The binder covers a surface of the DUF4440 domain-containing protein from Pelagibius that runs along its first helix, across an exposed proline and leucine, and into a short helix beginning among serines, with loops on either side. The starting design, an 80-residue minibinder, meets it with two helices and a long loop.

Target sequence: MNAETEIAEVLYTLEARLMDPLVRCSPSVVDGLLSDDFVEFGSSGRVYDKAIMIEALRQDPGFDGPRTIINFKALELSSLVVLVTYRIRETGTIRSSIWRSNGEYWEMVFHQGTRSASG

Starting binder sequence: QYNILSEEYLLKLSKENKEKFKEIAEAYDKVYKKYKNDPQFKNIHPFVPPPGKKAKLPSIEDQKILAKIIYEEYGVKVSN

Predicted structure:
């Protein structure tokens, strides 16, 4: 089953928006992009829910340089649920996310960062 | 002279002038809260697009519009 190009482009852009310094420092914008049941396993081993993530981003939005998405792939698990995988060139981390459509918007339900063995 | 909210400008500012960066970020959050449901502004960068519509990265035009709103409504200058 192949992901449709249009959905992949939308989700790529939403992932890139979550890397935008203004978005990361804006609780109201992050609140709109993350589901209420959002969970992240960070590459450092820390676990975040939505409230913890918003507060962590306010305290440390992670502005150590640009973050470039490469090897982006989207796998439609259903018409409303998509698994996304990619790398961040600058940090060497491997990322996965699950996005869910609620009929109005796409929301990120899950994100996991993993350190690459070869960075 | 440019009045835009470019990623490059914001990244430099966050390292070199954290107080100014925070001022801009706070104004940006207020702009989002005020305009997120306004039909005139729903397609400008900080807003989540509906399903079936393209999400977009900030255009130069979006960056200028946001910088202008931030300045006019909150007195915060975006560029030096």
């Amino acid at each position: 089953m192949n992901a449709e190009t249009e959905i992949a482009e939308v989700l790529y852009t939403l992932e890139a928006r979550l890397m935008d310094p203004l978005v990361r420092c804006s609780p109201s914008v992050v609140d709109g992009l993350l589901s209420d049941d959002f969970v992240e396993f960070g590459s450092s081993g820390r676990v975040y829910d939505k409230a913890i993530m918003i507060e962590a981003l306010r305290q440390d939005p992670g502005f150590d340089g640009p973050r470039t998405i490469i090897n982006f792939k989207a796998l439609e698990l259903s018409s409303l649920v998509v698994l996304v995988t990619y790398r961040i060139r600058e940090t060497g981390t491997i990322r996965s996310s699950i996005w869910r459509s609620n009929g109005e918007y796409w929301e990120m339900v899950f994100h996991q960062g993993t350190r690459s063995a070869s960075g | 002279q440019y009045n835009i909210l470019s990623e490059e400008y914001l990244l430099k500012l966050s390292k070199e002038n954290k107080e100014k960066f925070k001022e801009i970020a706070e104004a940006y959050d207020k702009v989002y809260k005020k305009y997120k449901n306004d039909p005139q502004f729903k397609n400008i960068h900080p807003f989540v697009p509906p399903p079936g519509k393209k999400a977009k990265l900030p255009s130069i035009e979006d960056q200028k519009i946001l910088a202008k709103i931030i300045y006019e409504e909150y007195g915060v200058k975006v560029s030096n």

Nothing here is measured; every structure and every outcome is a prediction. Each candidate is made from the incumbent, the best design so far, and all replacements are in the binder.

## Candidate 1: D29L

Binder D29, in helix 2, rests against target S26 and hydrogen-bonds to the side chain and backbone of target S28. In silico, the D29L variant's affinity declines sharply relative to the incumbent. No reliable binding arrangement emerges. Leucine's side chain cannot accept hydrogen bonds, so the replacement probably removes a polar anchor.

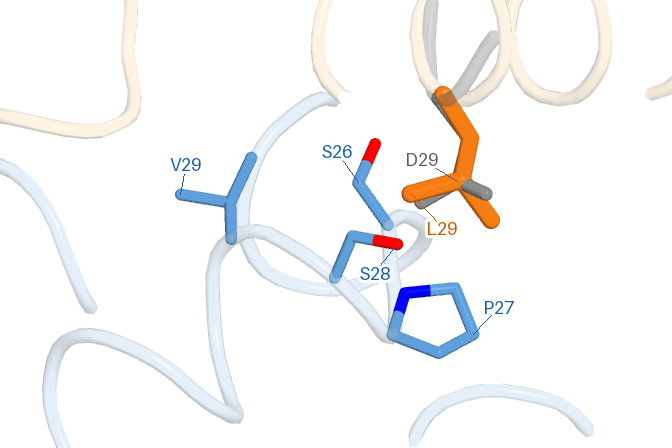
D29L overlaid on the earlier pose near target S26, P27, S28 and V29, with the old side chain gray, the new one orange and target residues blue. In every panel, a dashed line is a polar contact in that particular model; only those that persist from model to model count as bonds in the text.

## Candidate 2: V48P

V48, in the binder's long loop, lies against target L33 and Y105. Predicted affinity annotation (V48P): a steep decline from the incumbent. The variant cannot be placed with confidence. Proline restricts the backbone and removes its amide hydrogen, which may keep the loop from fitting the target.

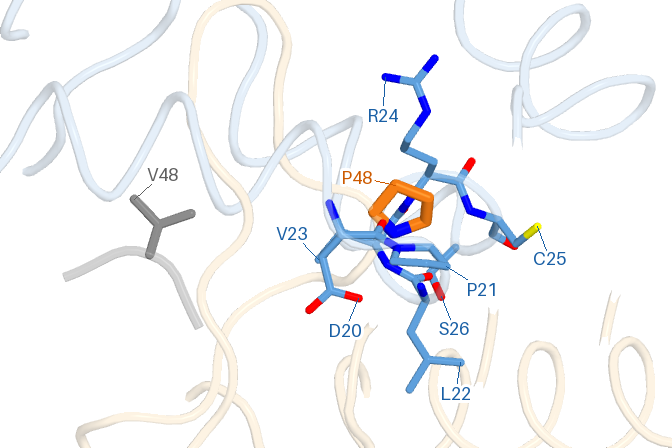
V48P overlaid on the earlier pose, with target residues D20 through S26.

## Candidate 3: E7S/F21Y/V48N

Binder E7, in helix 1, touches target P21; binder F21, in helix 2, touches target P21 and C25; and binder V48 meets target L33 and Y105. Status of E7S/F21Y/V48N: predicted affinity improves over the incumbent, and all three replacements carry forward.

S7 keeps the P21 contact and hydrogen-bonds to target D20. Y21 lies against target C25 and P61 and bonds to the backbone of target L57, while N48 bonds to target R17. Binder S14, K18 and K22 gain contacts with target P61, D60 and Q59, respectively, and binder L57 leaves target T13. The added polar pairings plausibly help, but no single replacement can be credited.

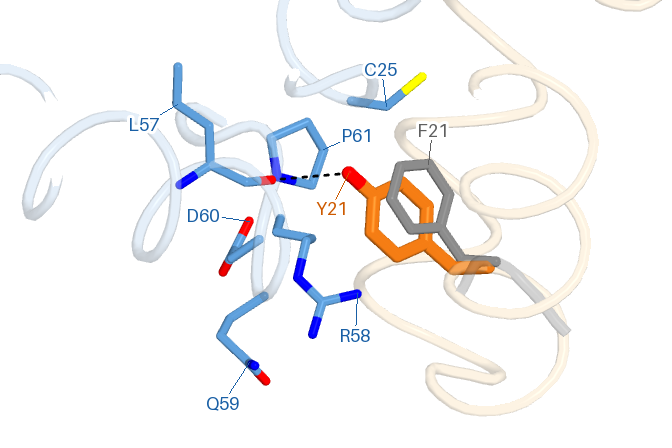
F21Y with target C25 and L57 through P61, the old binder overlaid on the new pose.

## Candidate 4: Y32K

Y32, in binder helix 2, covers target S28 and V29. Against the target, Y32K makes for a much worse predicted binder. Lysine holds no lasting contact, suggesting that a flexible, charged chain cannot replace a broad ring over this patch.

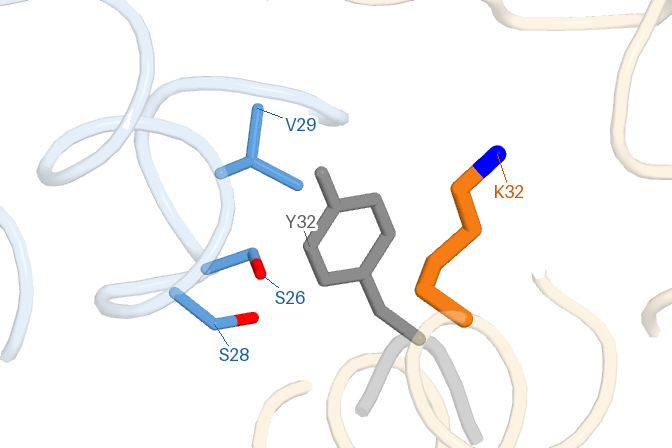
Y32K beside target S26, S28 and V29.

## Candidate 5: S7Y/A27I/K54L

Binder S7 bonds to target D20 and touches P21. Binder A27, in helix 2, has no regular partner, and loop residue K54 leans on target E9. In silico, this variant's affinity falls far below the incumbent's. Its placement is uncertain. Crowding by tyrosine at position 7 is one possibility, but the three effects are not separable here.

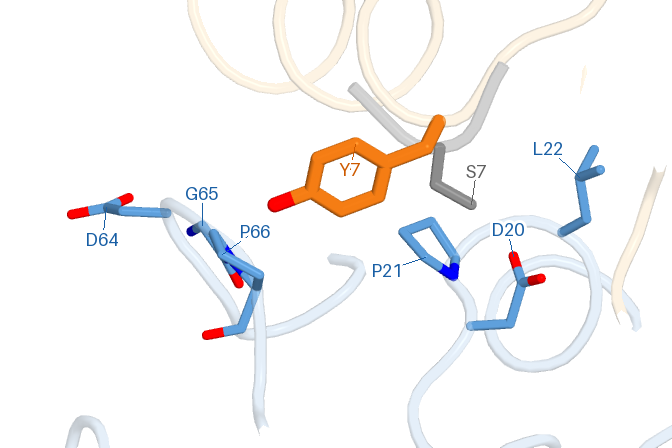
S7Y with target D20 through L22 and D64 through P66.

## Candidate 6: P46F

P46, in the binder's long loop, only grazes target R17, V23 and V29. Predicted affinity annotation (P46F): improvement over the incumbent, so F46 carries forward.

The backbone of F46 hydrogen-bonds to target R17. Binder L11 gains target G62, and binder Y21 moves its hydrogen bond from the backbone of target L57 to that of R58. Binder K18 and K22 lose their links to target D60 and Q59. Since the phenyl ring shows no packing of its own, the benefit probably comes from releasing proline's constraint on the loop.

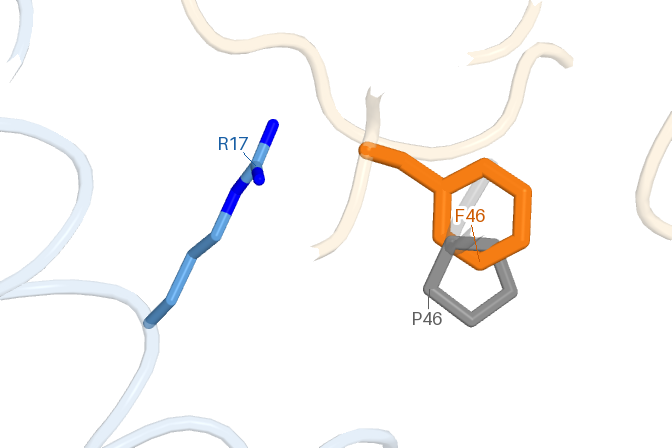
P46F beside target R17, the old binder overlaid on the new pose.

## Candidate 7: L5F/D29S/N37R

L5, near the binder's N-terminus, touches target L22. Binder D29 bonds to target S26 and S28 and rests on P27, while binder loop residue N37 brushes target Y105. Status of L5F/D29S/N37R: computed affinity is greatly diminished versus the incumbent. There is no dependable complex to inspect. Serine lacks aspartate's charge and reach, making D29S a suspect, though the other replacements may contribute.

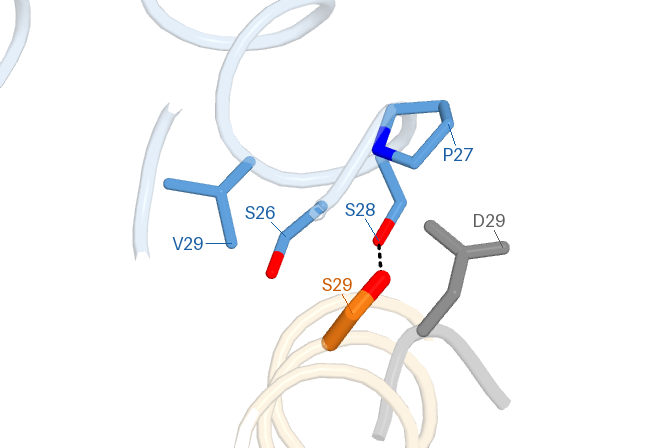
D29S beside target S26, P27, S28 and V29.

## Candidate 8: E26D

E26, in binder helix 2, has no persistent target contact. Against the target, E26D makes for an essentially unchanged binder in the prediction, and the incumbent stays. The shorter acid just brushes target R58, apparently too lightly to matter.

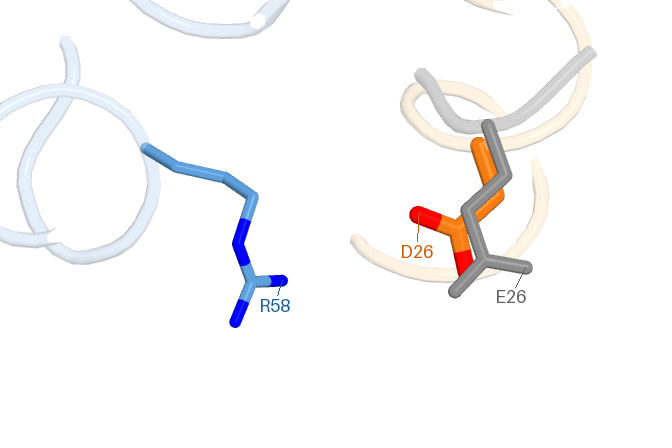
E26D with target R58.

## Candidate 9: F46Y

Binder F46 engages target R17 through its backbone. In silico, the F46Y variant's affinity is on par with the incumbent's, and F46 stays. Tyrosine keeps the same bond, consistent with the main chain mattering more here than the ring's chemistry.

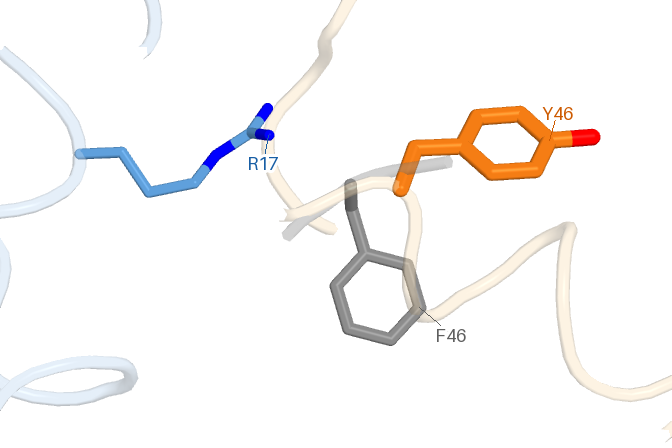
F46Y with target R17.

## Candidate 10: S7M/L10F/L57P

In binder helix 1, S7 contacts target D20 and P21, and L10 covers target P21 and L22. Binder loop residue L57 grazes target R17 and D20. Predicted affinity annotation (S7M/L10F/L57P): a large decline from the incumbent.

The binder shifts. M7 touches target P21 and P66 but lacks the D20 bond, F10 adds target C25, and P57 has no stable partner. Binder L11 trades target G62 for P21 and G65, while binder K15 and Y21 lose their links to target D64 and R58. Extra bulk on helix 1 may displace polar pairings that the new packing cannot make up for.

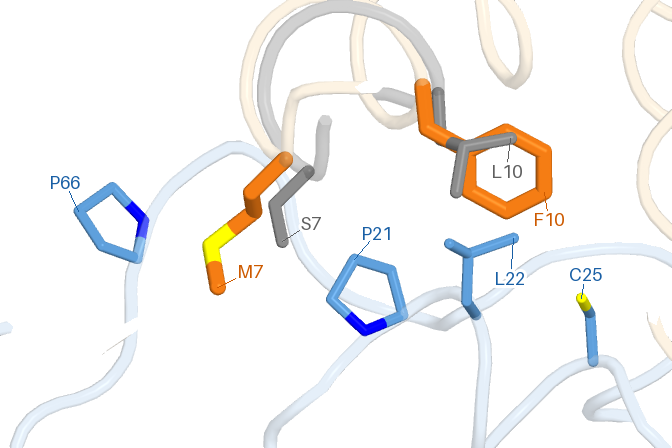
S7M and L10F with target P21, L22, C25 and P66, the old binder overlaid on the new pose.

## Candidate 11: I4E

I4, in the binder's N-terminal loop, makes no sustained contact. Status of I4E: predicted affinity stays about level with the incumbent, which is kept. Glutamate also finds no partner, which likely explains why so different a side chain matters so little.

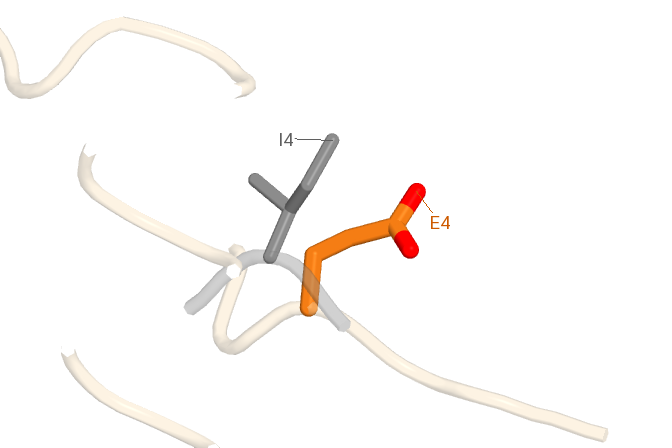
I4E, with no target residue near enough to draw.

## Candidate 12: D29L/A55F/K56M

Binder D29 bonds to target S26 and S28. In the binder's long loop, A55 sits on target T13, and the K56 backbone bonds to target R17. Against the target, D29L/A55F/K56M makes for a far weaker predicted binder. It finds no convincing placement. D29L was already damaging alone and could be enough to explain this, leaving the loop replacements unresolved.

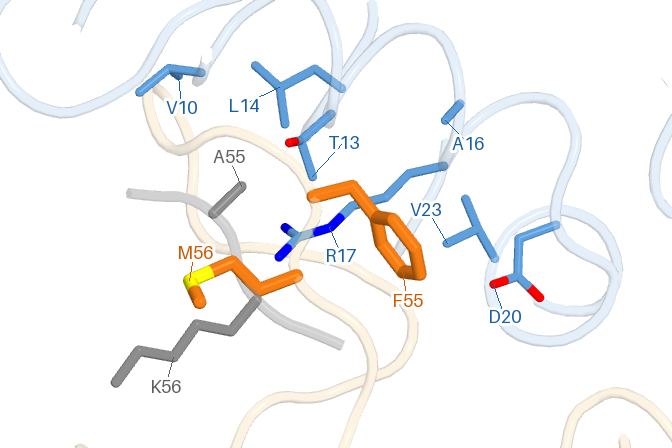
A55F and K56M overlaid on the earlier pose, near target residues including T13, L14 and R17.

## Candidate 13: K22E

K22, in binder helix 2, has no steady partner in the incumbent. In silico, the K22E variant's affinity roughly matches the incumbent's, and the replacement is not kept. E22 forms a salt bridge with target R58, and binder K18 bonds to the backbone of target Q59. These gains do not explain the flat result; exposed polar pairs may barely repay the cost of shedding water.

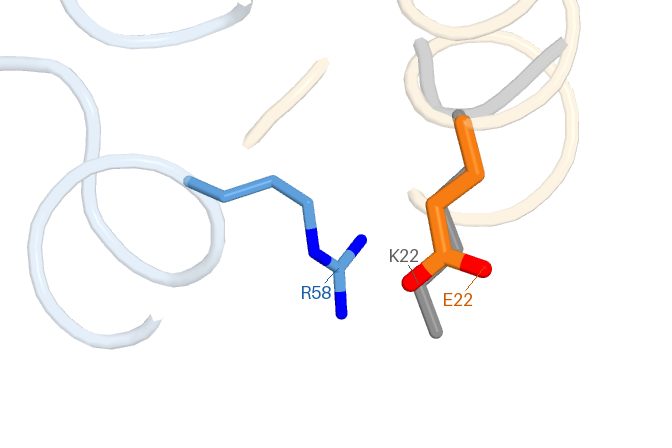
K22E with target R58.

## Candidate 14: D29T

Binder D29 hydrogen-bonds to target S26 and S28, including the S28 backbone, at the start of a target helix. Predicted affinity annotation (D29T): a severe decline from the incumbent. The bound geometry is unreliable. A helix's first turn exposes amide groups that suit a carboxylate, and neutral, branched threonine probably cannot serve them as well.

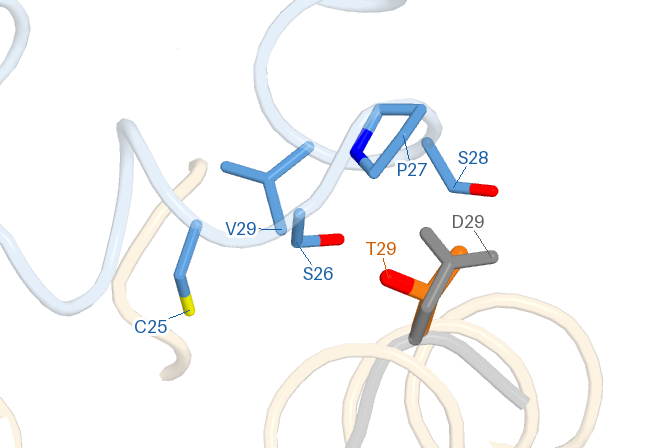
D29T overlaid on the earlier pose, with target C25 through V29.

## Candidate 15: D29E/F46P/F47Y

Binder D29 holds target S26 and S28. Binder F46 and F47 both bond to target R17 through their backbones, and F47 also lies on target V29. Status of D29E/F46P/F47Y: modelled affinity is diminished versus the incumbent.

E29 preserves the serine hydrogen bonds. P46 touches target V23 and V29, and Y47 only skims target L14 and R17; neither keeps its backbone bond. The loop is therefore the likelier source of the loss, although a cost from the longer acid cannot be excluded.

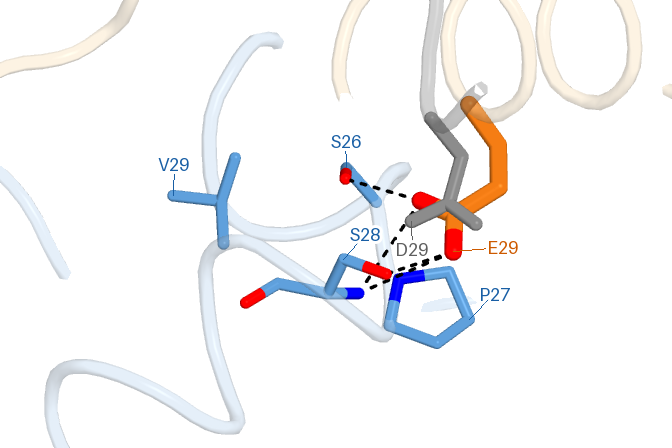
D29E beside target S26, P27, S28 and V29.

## Candidate 16: L5Y/Y28P/K54R

Binder L5 touches target L22; Y28, in binder helix 2, spans target L22, C25 and S26; and binder K54 forms a salt bridge with target E9. Against the target, L5Y/Y28P/K54R is expected to make a much poorer binder. No trustworthy arrangement results. Proline removes the ring and may disrupt helix 2 right beside binder D29, but its effect is not isolated.

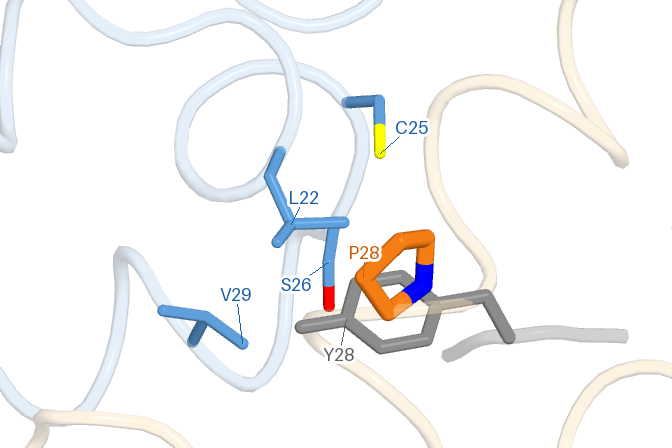
Y28P overlaid on the earlier pose, with target L22, C25, S26 and V29.

## Candidate 17: L11A

L11, in binder helix 1, rests on target G62. In silico, the L11A variant's affinity declines relative to the incumbent. Alanine touches target F63 instead, and binder Y21 loses its bond to the target R58 backbone. Leucine's bulk may help seat this target loop against both binder helices.

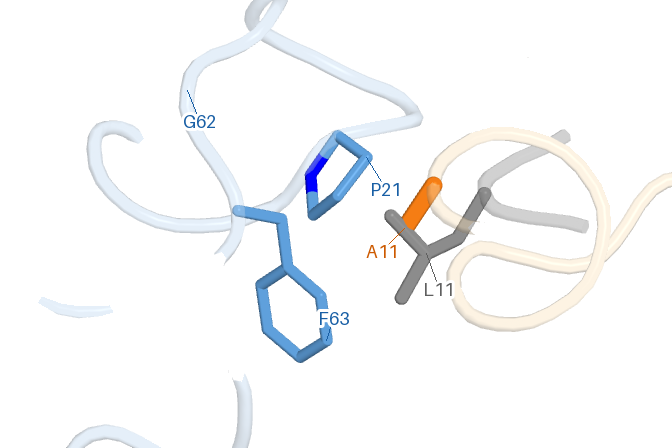
L11A with target P21, G62 and F63.

## Candidate 18: S7Y

Binder S7 hydrogen-bonds to target D20 and sits against P21. Predicted affinity annotation (S7Y): a sharp decline from the incumbent. The variant has no well-defined placement. Tyrosine alone is enough for the loss, probably because its ring cannot fit where serine does or present a hydroxyl at the same spot.

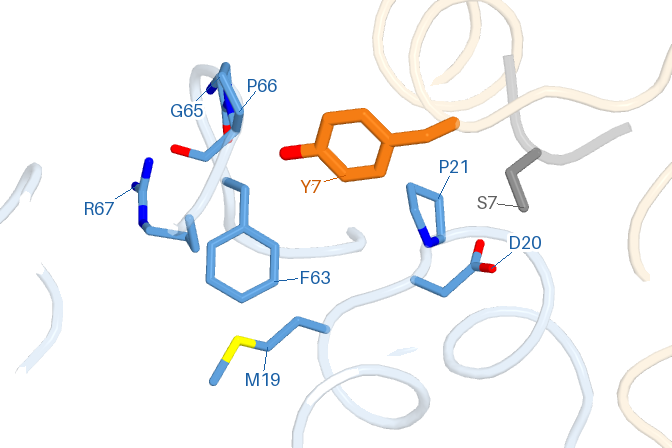
S7Y among target residues including D20, P21, F63 and P66.

## Candidate 19: F46L/F47M/P51I

In the binder's long loop, the F46 and F47 backbones bond to target R17, F47 touches target V29, and P51 lies on target G103 and E104. Status of F46L/F47M/P51I: predicted affinity improves over the incumbent, and all three replacements are kept.

Both R17 bonds persist, and M47 reaches target L22 as well as V29. I51 nestles against target S101, E104, Y105 and W106 and forms a backbone-to-backbone hydrogen bond with E104, while binder N48 loses a bond to the target W106 backbone. Methionine's flexibility and the amide hydrogen that isoleucine restores may both help, but their shares are unknown.

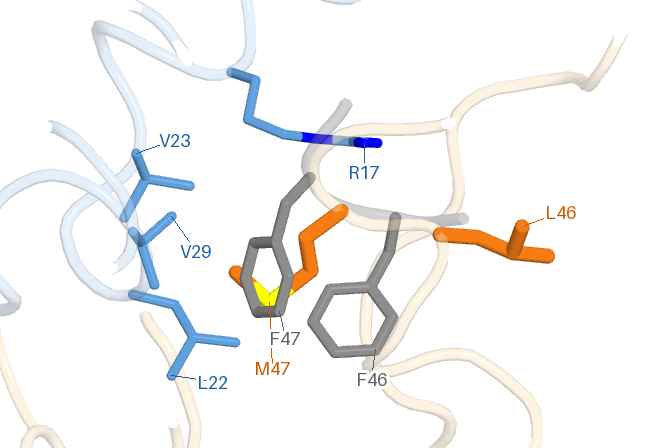
F47M and F46L with target R17, L22, V23 and V29.

## The resulting design

Candidate 19 is the best overall, with predicted binding far better than the start. It carries E7S/F21Y/P46L/F47M/V48N/P51I.

Final binder sequence: QYNILSSEYLLKLSKENKEKYKEIAEAYDKVYKKYKNDPQFKNIHLMNPPIGKKAKLPSIEDQKILAKIIYEEYGVKVSN

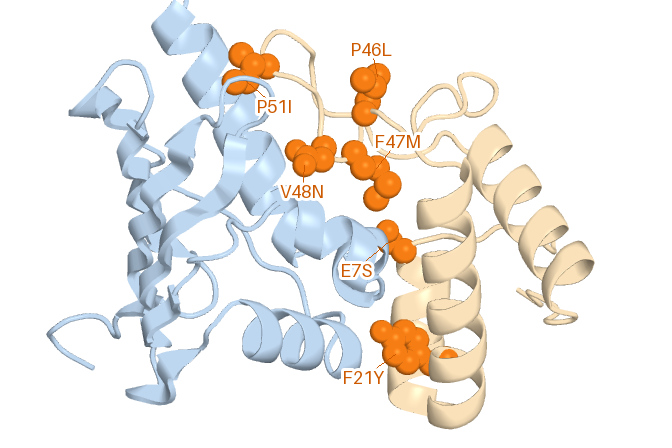
The whole final complex, with the target pale blue, the binder pale orange and side chains that differ from the start as orange spheres.

## What this target wants

On binder helix 2, the predictions favor aspartate at 29, facing target S26 and S28. Leucine and threonine are each very costly there, while glutamate keeps the bonds but appears only in a losing combination. Tyrosines at binder 28 and 32 cover the neighboring surface, and another at 21 reaches the target R58 backbone.

On helix 1, they favor a small hydrogen-bonding residue at 7 beside target D20, with leucines at 10 and 11 against target P21, L22 and G62. In the long loop, they favor a backbone able to engage target R17 at binder 46 and 47; phenylalanine, tyrosine and leucine at 46 all allow this. The best design adds hydrophobic packing from binder M47 and I51, tested only together with L46.

The changes to avoid, by these predictions, are neutral residues at binder 29, bulk at 7, lysine at 32, alanine at 11, and proline at 46, 48 and probably 28. Acidic replacements at peripheral binder positions 4, 22 and 26 leave predicted affinity about where it was, even when a new salt bridge forms.